A nanobody against an IS200-like transposase domain

The binder covers a mostly helical surface of a transposase IS200-like domain-containing protein from a Spirochaetota bacterium, where hydrophobic and charged side chains lie close together. All structures here are computed, and each outcome is a prediction about binding rather than a measurement.

Target: MARKLRVQMPGLTYHITSRCIEWRKMLEEEYFKACFVEILRKAKEKYRFKLIAYCIMDNHIHLVVHTLEDGAPISRIVQYIKARFAEMYNKITGRTGPFWNERYKDSIIEFARDVFHYLLWLLWYLAYNPVRKNLCSDPTQYRYSSIRAYLDEKSDVGVSIDHHEYFMQLGDSFAQRVARFLRYDEAYRKRYSIAGWV

Starting nanobody: QVQLVESGGGLVQAGDSLRLSCAASGRTFDLLIMGWFRQAPGKERERVASILPRTGITDYADSVKGRFTISRDNAKRTLYLQMNTLKPEDTAVYYCAALDFDMNLYWGQGTQVTVSS

Predicted complex (target, then binder):
Amino acid sequence: MARKLRVQMPGLTYHITSRCIEWRKMLEEEYFKACFVEILRKAKEKYRFKLIAYCIMDNHIHLVVHTLEDGAPISRIVQYIKARFAEMYNKITGRTGPFWNERYKDSIIEFARDVFHYLLWLLWYLAYNPVRKNLCSDPTQYRYSSIRAYLDEKSDVGVSIDHHEYFMQLGDSFAQRVARFLRYDEAYRKRYSIAGWV
Amino acid sequence: QVQLVESGGGLVQAGDSLRLSCAASGRTFDLLIMGWFRQAPGKERERVASILPRTGITDYADSVKGRFTISRDNAKRTLYLQMNTLKPEDTAVYYCAALDFDMNLYWGQGTQVTVSS
Repeated sequence: MARKLRVQMPGLTYHITSRCIEWRKMLEEEYFKACFVEILRKAKEKYRFKLIAYCIMDNHIHLVVHTLEDGAPISRIVQYIKARFAEMYNKITGRTGPFWNERYKDSIIEFARDVFHYLLWLLWYLAYNPVRKNLCSDPTQYRYSSIRAYLDEKSDVGVSIDHHEYFMQLGDSFAQRVARFLRYDEAYRKRYSIAGWV
Repeated sequence: QVQLVESGGGLVQAGDSLRLSCAASGRTFDLLIMGWFRQAPGKERERVASILPRTGITDYADSVKGRFTISRDNAKRTLYLQMNTLKPEDTAVYYCAALDFDMNLYWGQGTQVTVSS
């Protein structure tokens, strides 16, 4: 069987998804979502990369990671996070066996036709994932996602979030960037409404 | 390197309370995932409760929810387990455990808790 090769270059933005083995809700308890956030903190201490966004669902995770010229490749970053969390989970619970489905999925934002728009849409797509799964009614109230870091300078999402350059380009001040970023929330909601959601 | 010493075990009657303590020595108490495990005779060791270092978020086994409370005191480098409404099935050797973020797991030597009916 032909194996998909990953594009691994510095300066790319990756949307990563990975699911628990057999789609099991192994991240349902708040404790283990919090454990995952602690592993994200350790990954940022070990490797140079930008953590653009995250969202931790009950049976899968989303990460948005931007790789740096002098940093680790995407596969090493993701392997560290997944392997360390799986080991932690098993040691805490006494379980043996795999935590994750074997391969994570990635997509590269810079391959989109309108990369600027796509990145800003993707941030709201992650934020609305818990809303779509009825875990909350307001994406800013879901504790285990990073959207609040783009809306409130004083927010605590458990790990430092690196604002993407396209968010930074929305304005000279944080307030300007937030105001313009909220237009993308409205656009995202309209797209979902047209599709019969929301 | 982390060393863990449990104390506070003993013989009590059903319905009584006990508080276990775990003194930790070593570098970075406030960076450790801490927890309590127990092992009854003839049974496998099972998790009782755990607590994250930075956030203090806790998790409990279903069998002890609402009766047991895990807590930590970073200034005293001590982990606690408050055990209320004890039942004979809580009889076990209780172990303090610590896990660092390099995935090294450390165990105490245990303290016996016996609950008579």

Numbering runs sequentially along each chain. Substituted residues always belong to the binder, and the residues they contact belong to the target. Each candidate is built from and compared with the baseline, the best design so far.

Problem: In CDR2, Ser50 hydrogen-bonds to target Tyr31, while Arg54 forms a salt bridge with Glu38, lies against Arg41 and hydrogen-bonds to the Gly158 backbone. What do Ser50→Asp and Arg54→Tyr do?

Solution: The pair is predicted to be strongly damaging, and no reliable bound arrangement emerges. Losing the salt bridge and placing a charge beside Tyr31 could each be responsible.

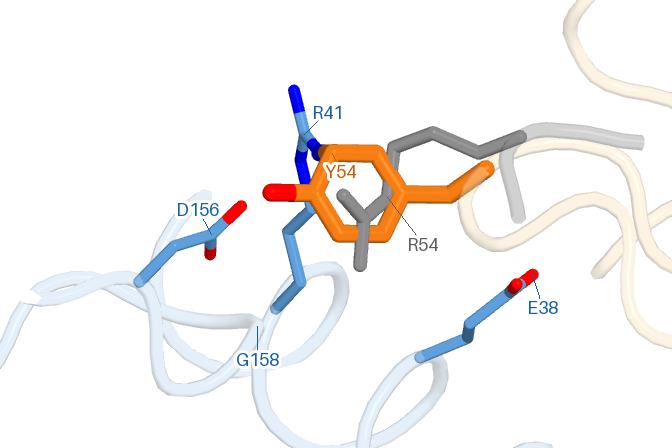
Arg54→Tyr near target Glu38, Arg41, Asp156 and Gly158, with the old side chain gray, the new one orange and target residues blue. In every panel, a dashed line is a polar contact in that particular model; a bond that most other predictions lack is treated as absent in the text.

Problem: Asp59 in CDR2 touches Tyr31 near the like-charged Glu29, and Leu99 in CDR3 rests on Met88, Lys91 and Ile92. How do Asp59→Thr and Leu99→Pro fare?

Solution: This candidate is predicted to be damaging. Thr59 hydrogen-bonds to Glu29, but Pro99 makes no lasting contact and binder Phe101 leaves Met88. The lost hydrophobic packing probably outweighs the new bond.

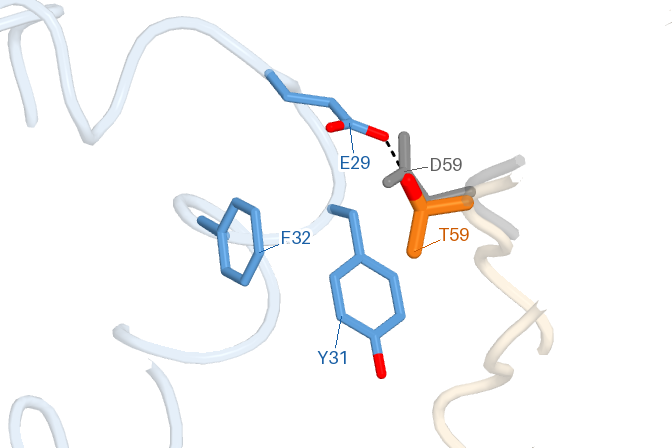
Asp59→Thr beside target Glu29, Tyr31 and Phe32.

Problem: Leu99 meets Met88, Lys91 and Ile92, whereas Leu105, also in CDR3, has no stable contact. What follows from Leu99→Tyr with Leu105→Met?

Solution: The prediction is advantageous, and both enter the baseline. Tyr99 lies against Met88 and Lys91, and Met105 grazes Lys91. Binder Phe101 gains Ile39, while binder Met103 loses Met88 and its backbone hydrogen bond to Lys91. A broad ring may suit the methionine and the lysine's hydrocarbon stem, though neither substitution is isolated.

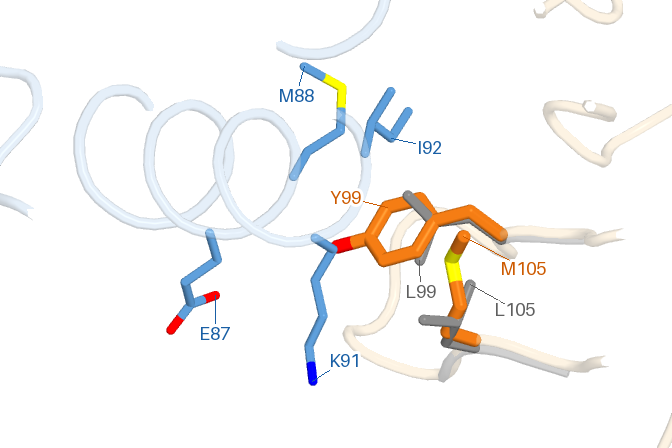
Leu99→Tyr and Leu105→Met with target Glu87, Met88, Lys91 and Ile92.

Problem: Tyr99 covers Met88 and Lys91. Phe101 in CDR3 contacts Glu38, Ile39 and Lys42, and its backbone hydrogen-bonds to Arg84. What about Tyr99→Phe and Phe101→Asp?

Solution: Together they are predicted to be highly damaging. Phe99 touches Lys91 and Ile92. Asp101 forms a salt bridge with Lys42, but sits near Glu45 and gives up the ring's other contacts. A charge pair seems a poor exchange for aromatic packing here.

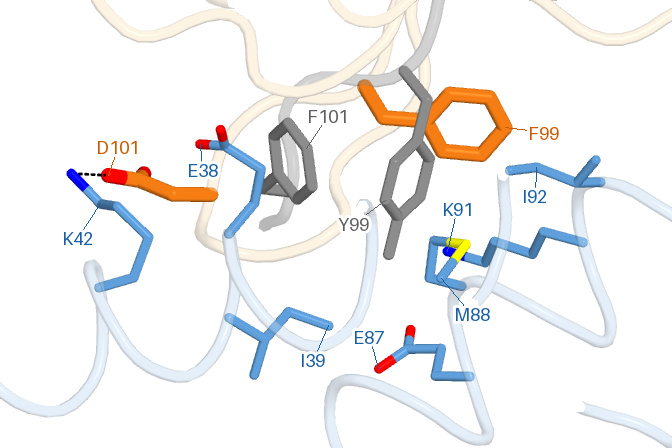
Phe101→Asp and Tyr99→Phe among target Glu38, Ile39, Lys42, Glu87, Met88, Lys91 and Ile92.

Problem: Ile33 in CDR1 sits on Met88 and Ile92, and Phe101 spans Glu38, Ile39 and Lys42. What is the effect of Ile33→Val with Phe101→Asn?

Solution: A strongly damaging change is predicted, with no dependable model of the complex. Both substitutions remove hydrophobic bulk, which may leave too little to seat the binder.

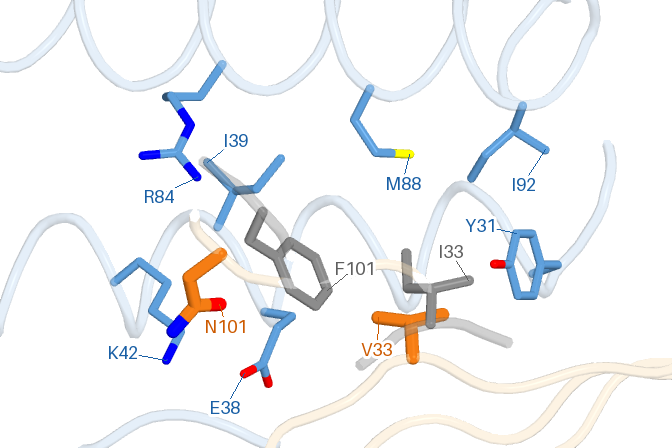
Phe101→Asn and Ile33→Val with target Tyr31, Glu38, Ile39, Lys42, Arg84, Met88 and Ile92.

Problem: Leu32 in CDR1 has no persistent contact, and Ser50 touches and hydrogen-bonds to Tyr31. How do Leu32→Phe and Ser50→Val compare?

Solution: They are predicted to be advantageous, and both are carried forward. Val50 loses the hydrogen bond but reaches Ile92 as well as Tyr31, while binder Phe32 makes no regular contact in this model. A small nonpolar group may suit this spot better than a hydroxyl, although the credit cannot be divided.

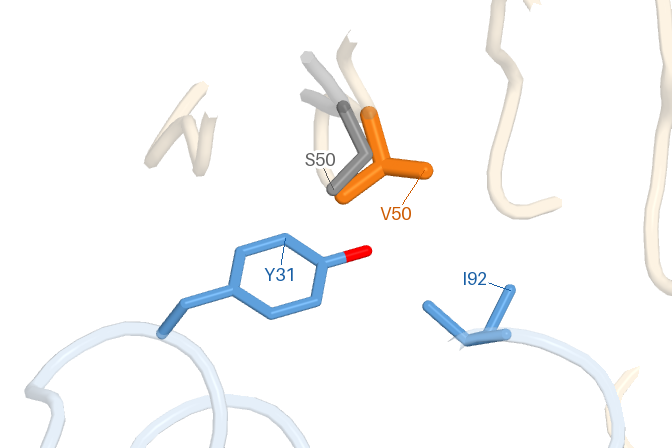
Ser50→Val with target Tyr31 and Ile92.

Problem: Val50 touches Tyr31 and Ile92, and Leu52 in CDR2 lies over Tyr31, Ala34 and Cys35. What comes of Val50→Ile and Leu52→Met?

Solution: The candidate is predicted to be severely damaging. Ile50 keeps the same partners, while Met52 trades Ala34 for Glu38. Crowding or a poorer fit to the helix is possible, but these modest contact changes do not explain so large a loss.

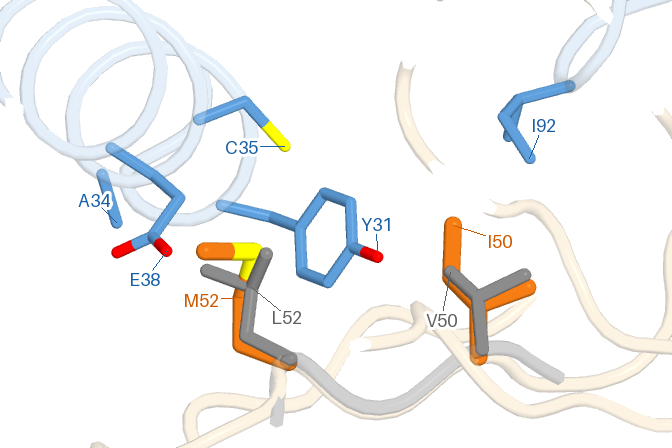
Leu52→Met and Val50→Ile against target Tyr31, Ala34, Cys35, Glu38 and Ile92.

Problem: Ile33 contacts Met88 and Ile92, and Asp59 lies on Tyr31 close to Glu29. What happens with Ile33→Val and Asp59→Glu?

Solution: These are predicted to be very damaging. Val33 only brushes Tyr31 and Ile92, and Glu59 remains near the negative Glu29. Binder Phe101 regains Met88. Valine may be too short to fill the space, and glutamate does nothing to relieve the repulsion.

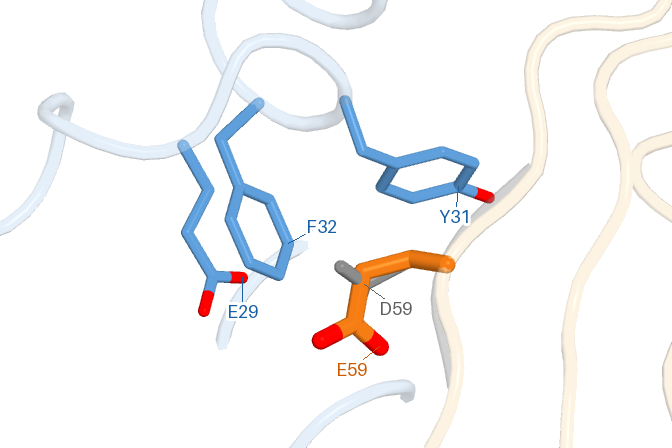
Asp59→Glu beside target Glu29, Tyr31 and Phe32.

Problem: Asp102 in CDR3 forms a salt bridge with Arg84. What does Asp102→Trp do on its own?

Solution: It is predicted to be strongly damaging, leaving the binder without a credible placement. Beyond removing the charge, the large indole may not fit here or may distort the loop.

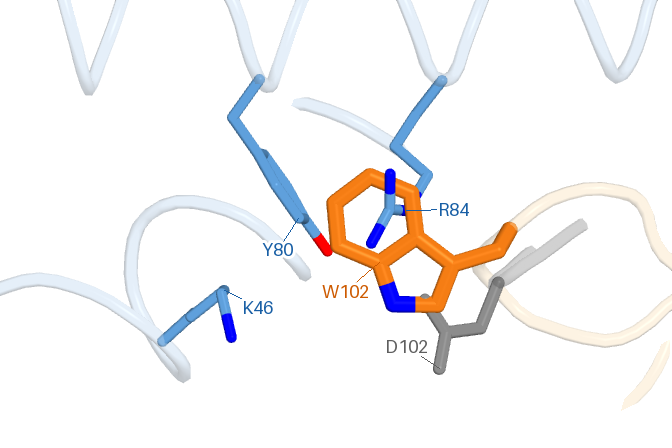
Asp102→Trp, overlaid on the baseline's pose, with target Lys46, Tyr80 and Arg84.

Problem: Leu52 contacts Tyr31, Ala34 and Cys35. How does Leu52→Ile fare?

Solution: This substitution is predicted to be advantageous and joins the baseline. Ile52 keeps those partners and adds Glu38. In CDR1, binder Asp30 gains a salt bridge with Lys42, and binder Phe32 settles against Cys35 and Glu38. Val50 loses Ile92, and the Asp102 bridge to Arg84 disappears, so that bridge looks dispensable. Branching nearer the backbone may let CDR1 approach the helix more closely.

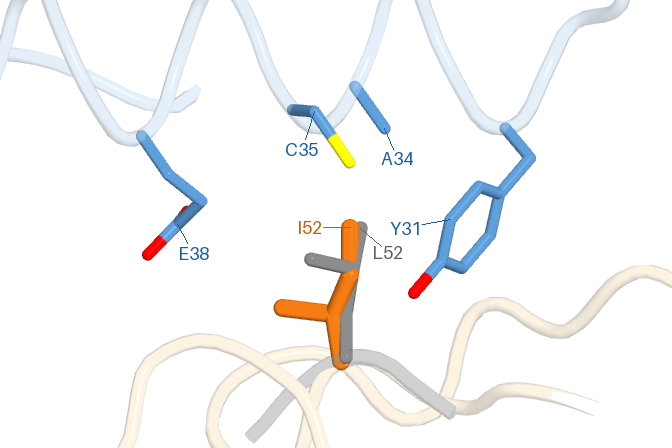
Leu52→Ile against target Tyr31, Ala34, Cys35 and Glu38.

Problem: Ile52 touches Tyr31, Ala34, Cys35 and Glu38. What results from Ile52→Met?

Solution: The change is predicted to be highly damaging. Met52 misses Ala34, binder Asp30 loses Lys42, and binder Phe32 loses Cys35 and Glu38, although the Asp102 bridge returns. Since all three residues tried here are hydrophobic, shape is the likely distinction, with flexible, unbranched methionine fitting least well.

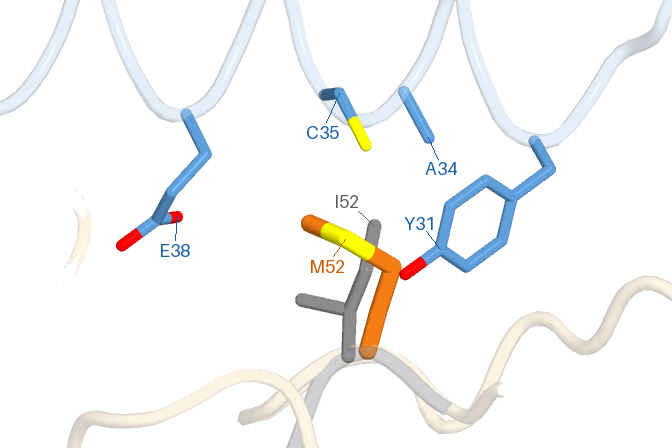
Ile52→Met against target Tyr31, Ala34, Cys35 and Glu38.

Problem: Ile51 in CDR2 skims Tyr31, while Arg54 engages Glu38, Arg41 and the Gly158 backbone. What do Ile51→Met and Arg54→Val bring?

Solution: The predicted effect is damaging. Met51 remains marginal, and Val54 scarcely reaches Glu38 and Arg41. The arginine's salt bridge and hydrogen bond are probably worth more than its repulsion from Arg41 costs.

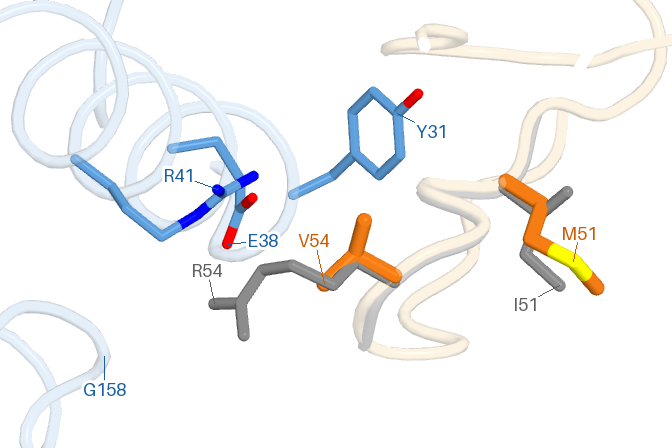
Arg54→Val and Ile51→Met with target Tyr31, Glu38, Arg41 and Gly158.

Problem: Phe101 now rests on Glu38 and Lys42, with a backbone hydrogen bond to Arg84. What about Phe101→Trp?

Solution: It is predicted to be tolerated, ranking about level, so the baseline stays. Trp101 adds Ile39 but lacks the Arg84 bond, and binder Arg54 loses its packing against Glu38 and its bond to Gly158. The gains and losses appear to cancel.

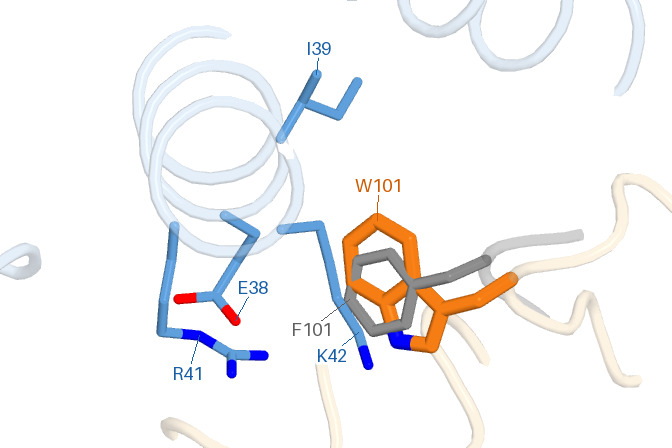
Phe101→Trp with target Glu38, Ile39, Arg41 and Lys42.

Problem: Binder Phe32 now contacts Cys35, Glu38, Ile39 and Met88, while Thr58 in CDR2 hardly meets Tyr31. What follows from Phe32→Val and Thr58→Arg?

Solution: This pair is predicted to be damaging. Val32 merely grazes Glu38 and Arg58 stays peripheral, though binder Ile33 picks up Tyr31. Valine is probably too small to bridge the helices as the ring does.

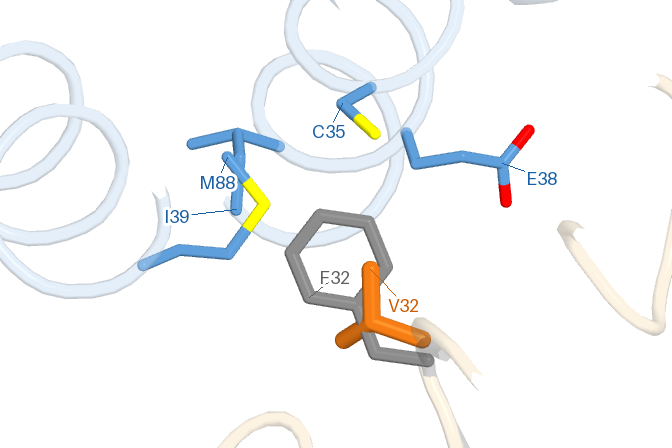
Phe32→Val with target Cys35, Glu38, Ile39 and Met88.

Problem: Binder Phe32 reaches Cys35, Glu38, Ile39 and Met88, and Ile57 in CDR2 lies on Tyr31 and Ala34. How do Phe32→Ala and Ile57→Leu fare?

Solution: They are predicted to be severely damaging. Ala32 holds no contact, and Leu57 exchanges Ala34 for Glu30. A further loss from shrinking position 32 is plausible, but Leu57 may share the blame.

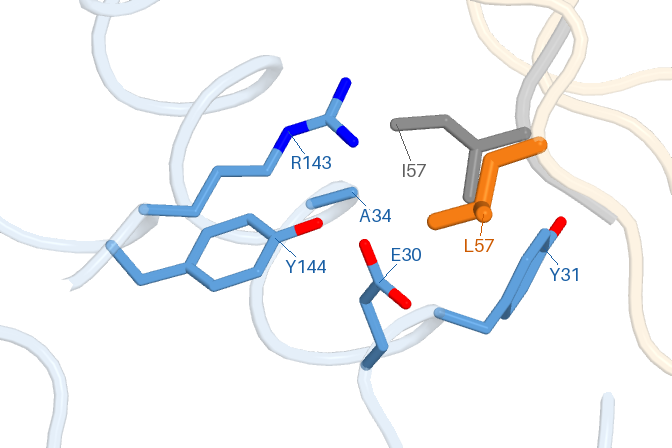
Ile57→Leu with target Glu30, Tyr31, Ala34, Arg143 and Tyr144.

Problem: Asp59 touches Tyr31 near Glu29, and Phe101 contacts Glu38, Lys42 and Arg84. What does Asp59→Asn do alongside Phe101→Trp?

Solution: The combination is predicted to be tolerated, with no clear gain, and is not kept. Asn59 hydrogen-bonds to Glu29, and Trp101 adds Ile39 while retaining the Arg84 bond. Since tryptophan alone is also neutral, relieving the repulsion at position 59 seems to matter little.

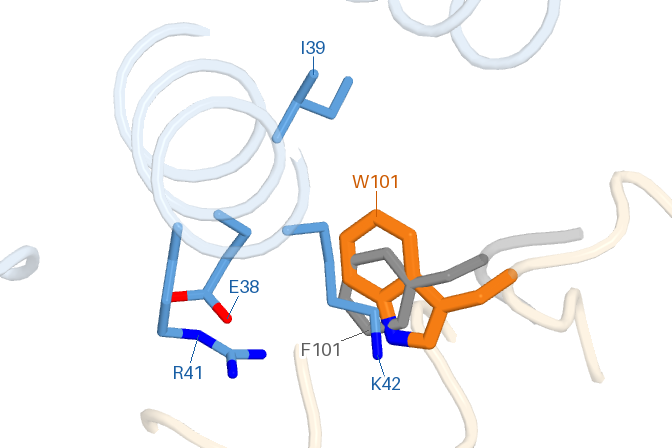
Phe101→Trp among target Glu38, Ile39, Arg41 and Lys42.

Problem: Ile33 now contacts Cys35, Met88 and Ile92, and Ile57 touches Tyr31 and Ala34. What comes of Ile33→Leu with Ile57→Tyr?

Solution: The outcome is predicted to be damaging. Tyr57 additionally reaches Arg143 and hydrogen-bonds to Tyr144, and binder Arg47 gains a salt bridge with Glu29. However, Leu33 leaves Met88 and Ile92 for Tyr31, binder Ile52 loses Tyr31 and Cys35, and binder Asp30 loses Lys42. New contacts at the rim apparently fail to repay disturbed central packing.

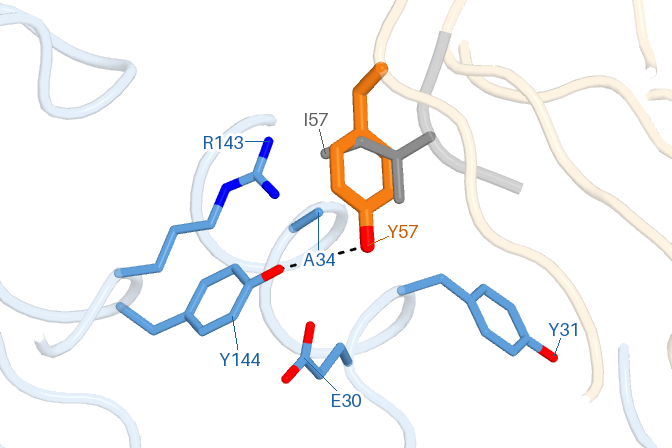
Ile57→Tyr with target Glu30, Tyr31, Ala34, Arg143 and Tyr144.

The best design carries Leu32→Phe, Ser50→Val, Leu52→Ile, Leu99→Tyr and Leu105→Met. It is predicted to bind far better than the starting nanobody, with a confidently modelled interface.

Final nanobody: QVQLVESGGGLVQAGDSLRLSCAASGRTFDLFIMGWFRQAPGKERERVAVIIPRTGITDYADSVKGRFTISRDNAKRTLYLQMNTLKPEDTAVYYCAAYDFDMNMYWGQGTQVTVSS

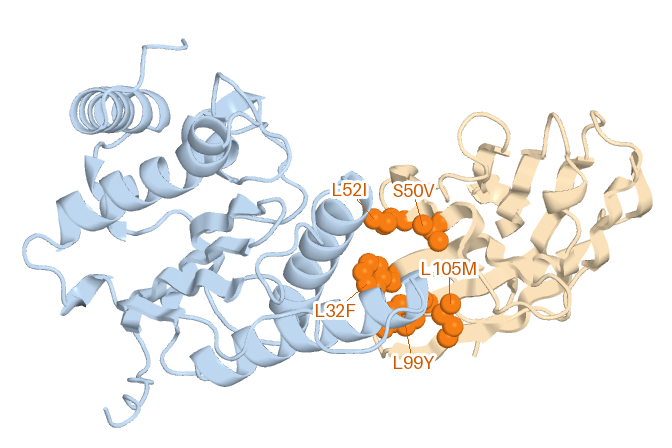
The whole final complex, with the target pale blue, the binder pale orange and side chains that differ from the start as orange spheres.

Against this target, the predictions favor closely fitted hydrophobic side chains over Tyr31, Ala34, Cys35, Ile39, Met88 and Ile92. In the binder, that means phenylalanine at 32, isoleucine at 33, 52 and 57, valine at 50, tyrosine at 99 and a large aromatic at 101. Around them, binder Arg54 pairs with Glu38 and binder Asp30 with Lys42. The evidence is clearest at 52 and 101, where single substitutions are tested; most other preferences rest on paired changes.

The predictions argue against methionine at 52, tryptophan at 102, proline at 99, smaller residues at 32 or 33, small polar residues at 101 and replacing Arg54. An added hydrogen bond or salt bridge does not appear to be worth a loss of central packing.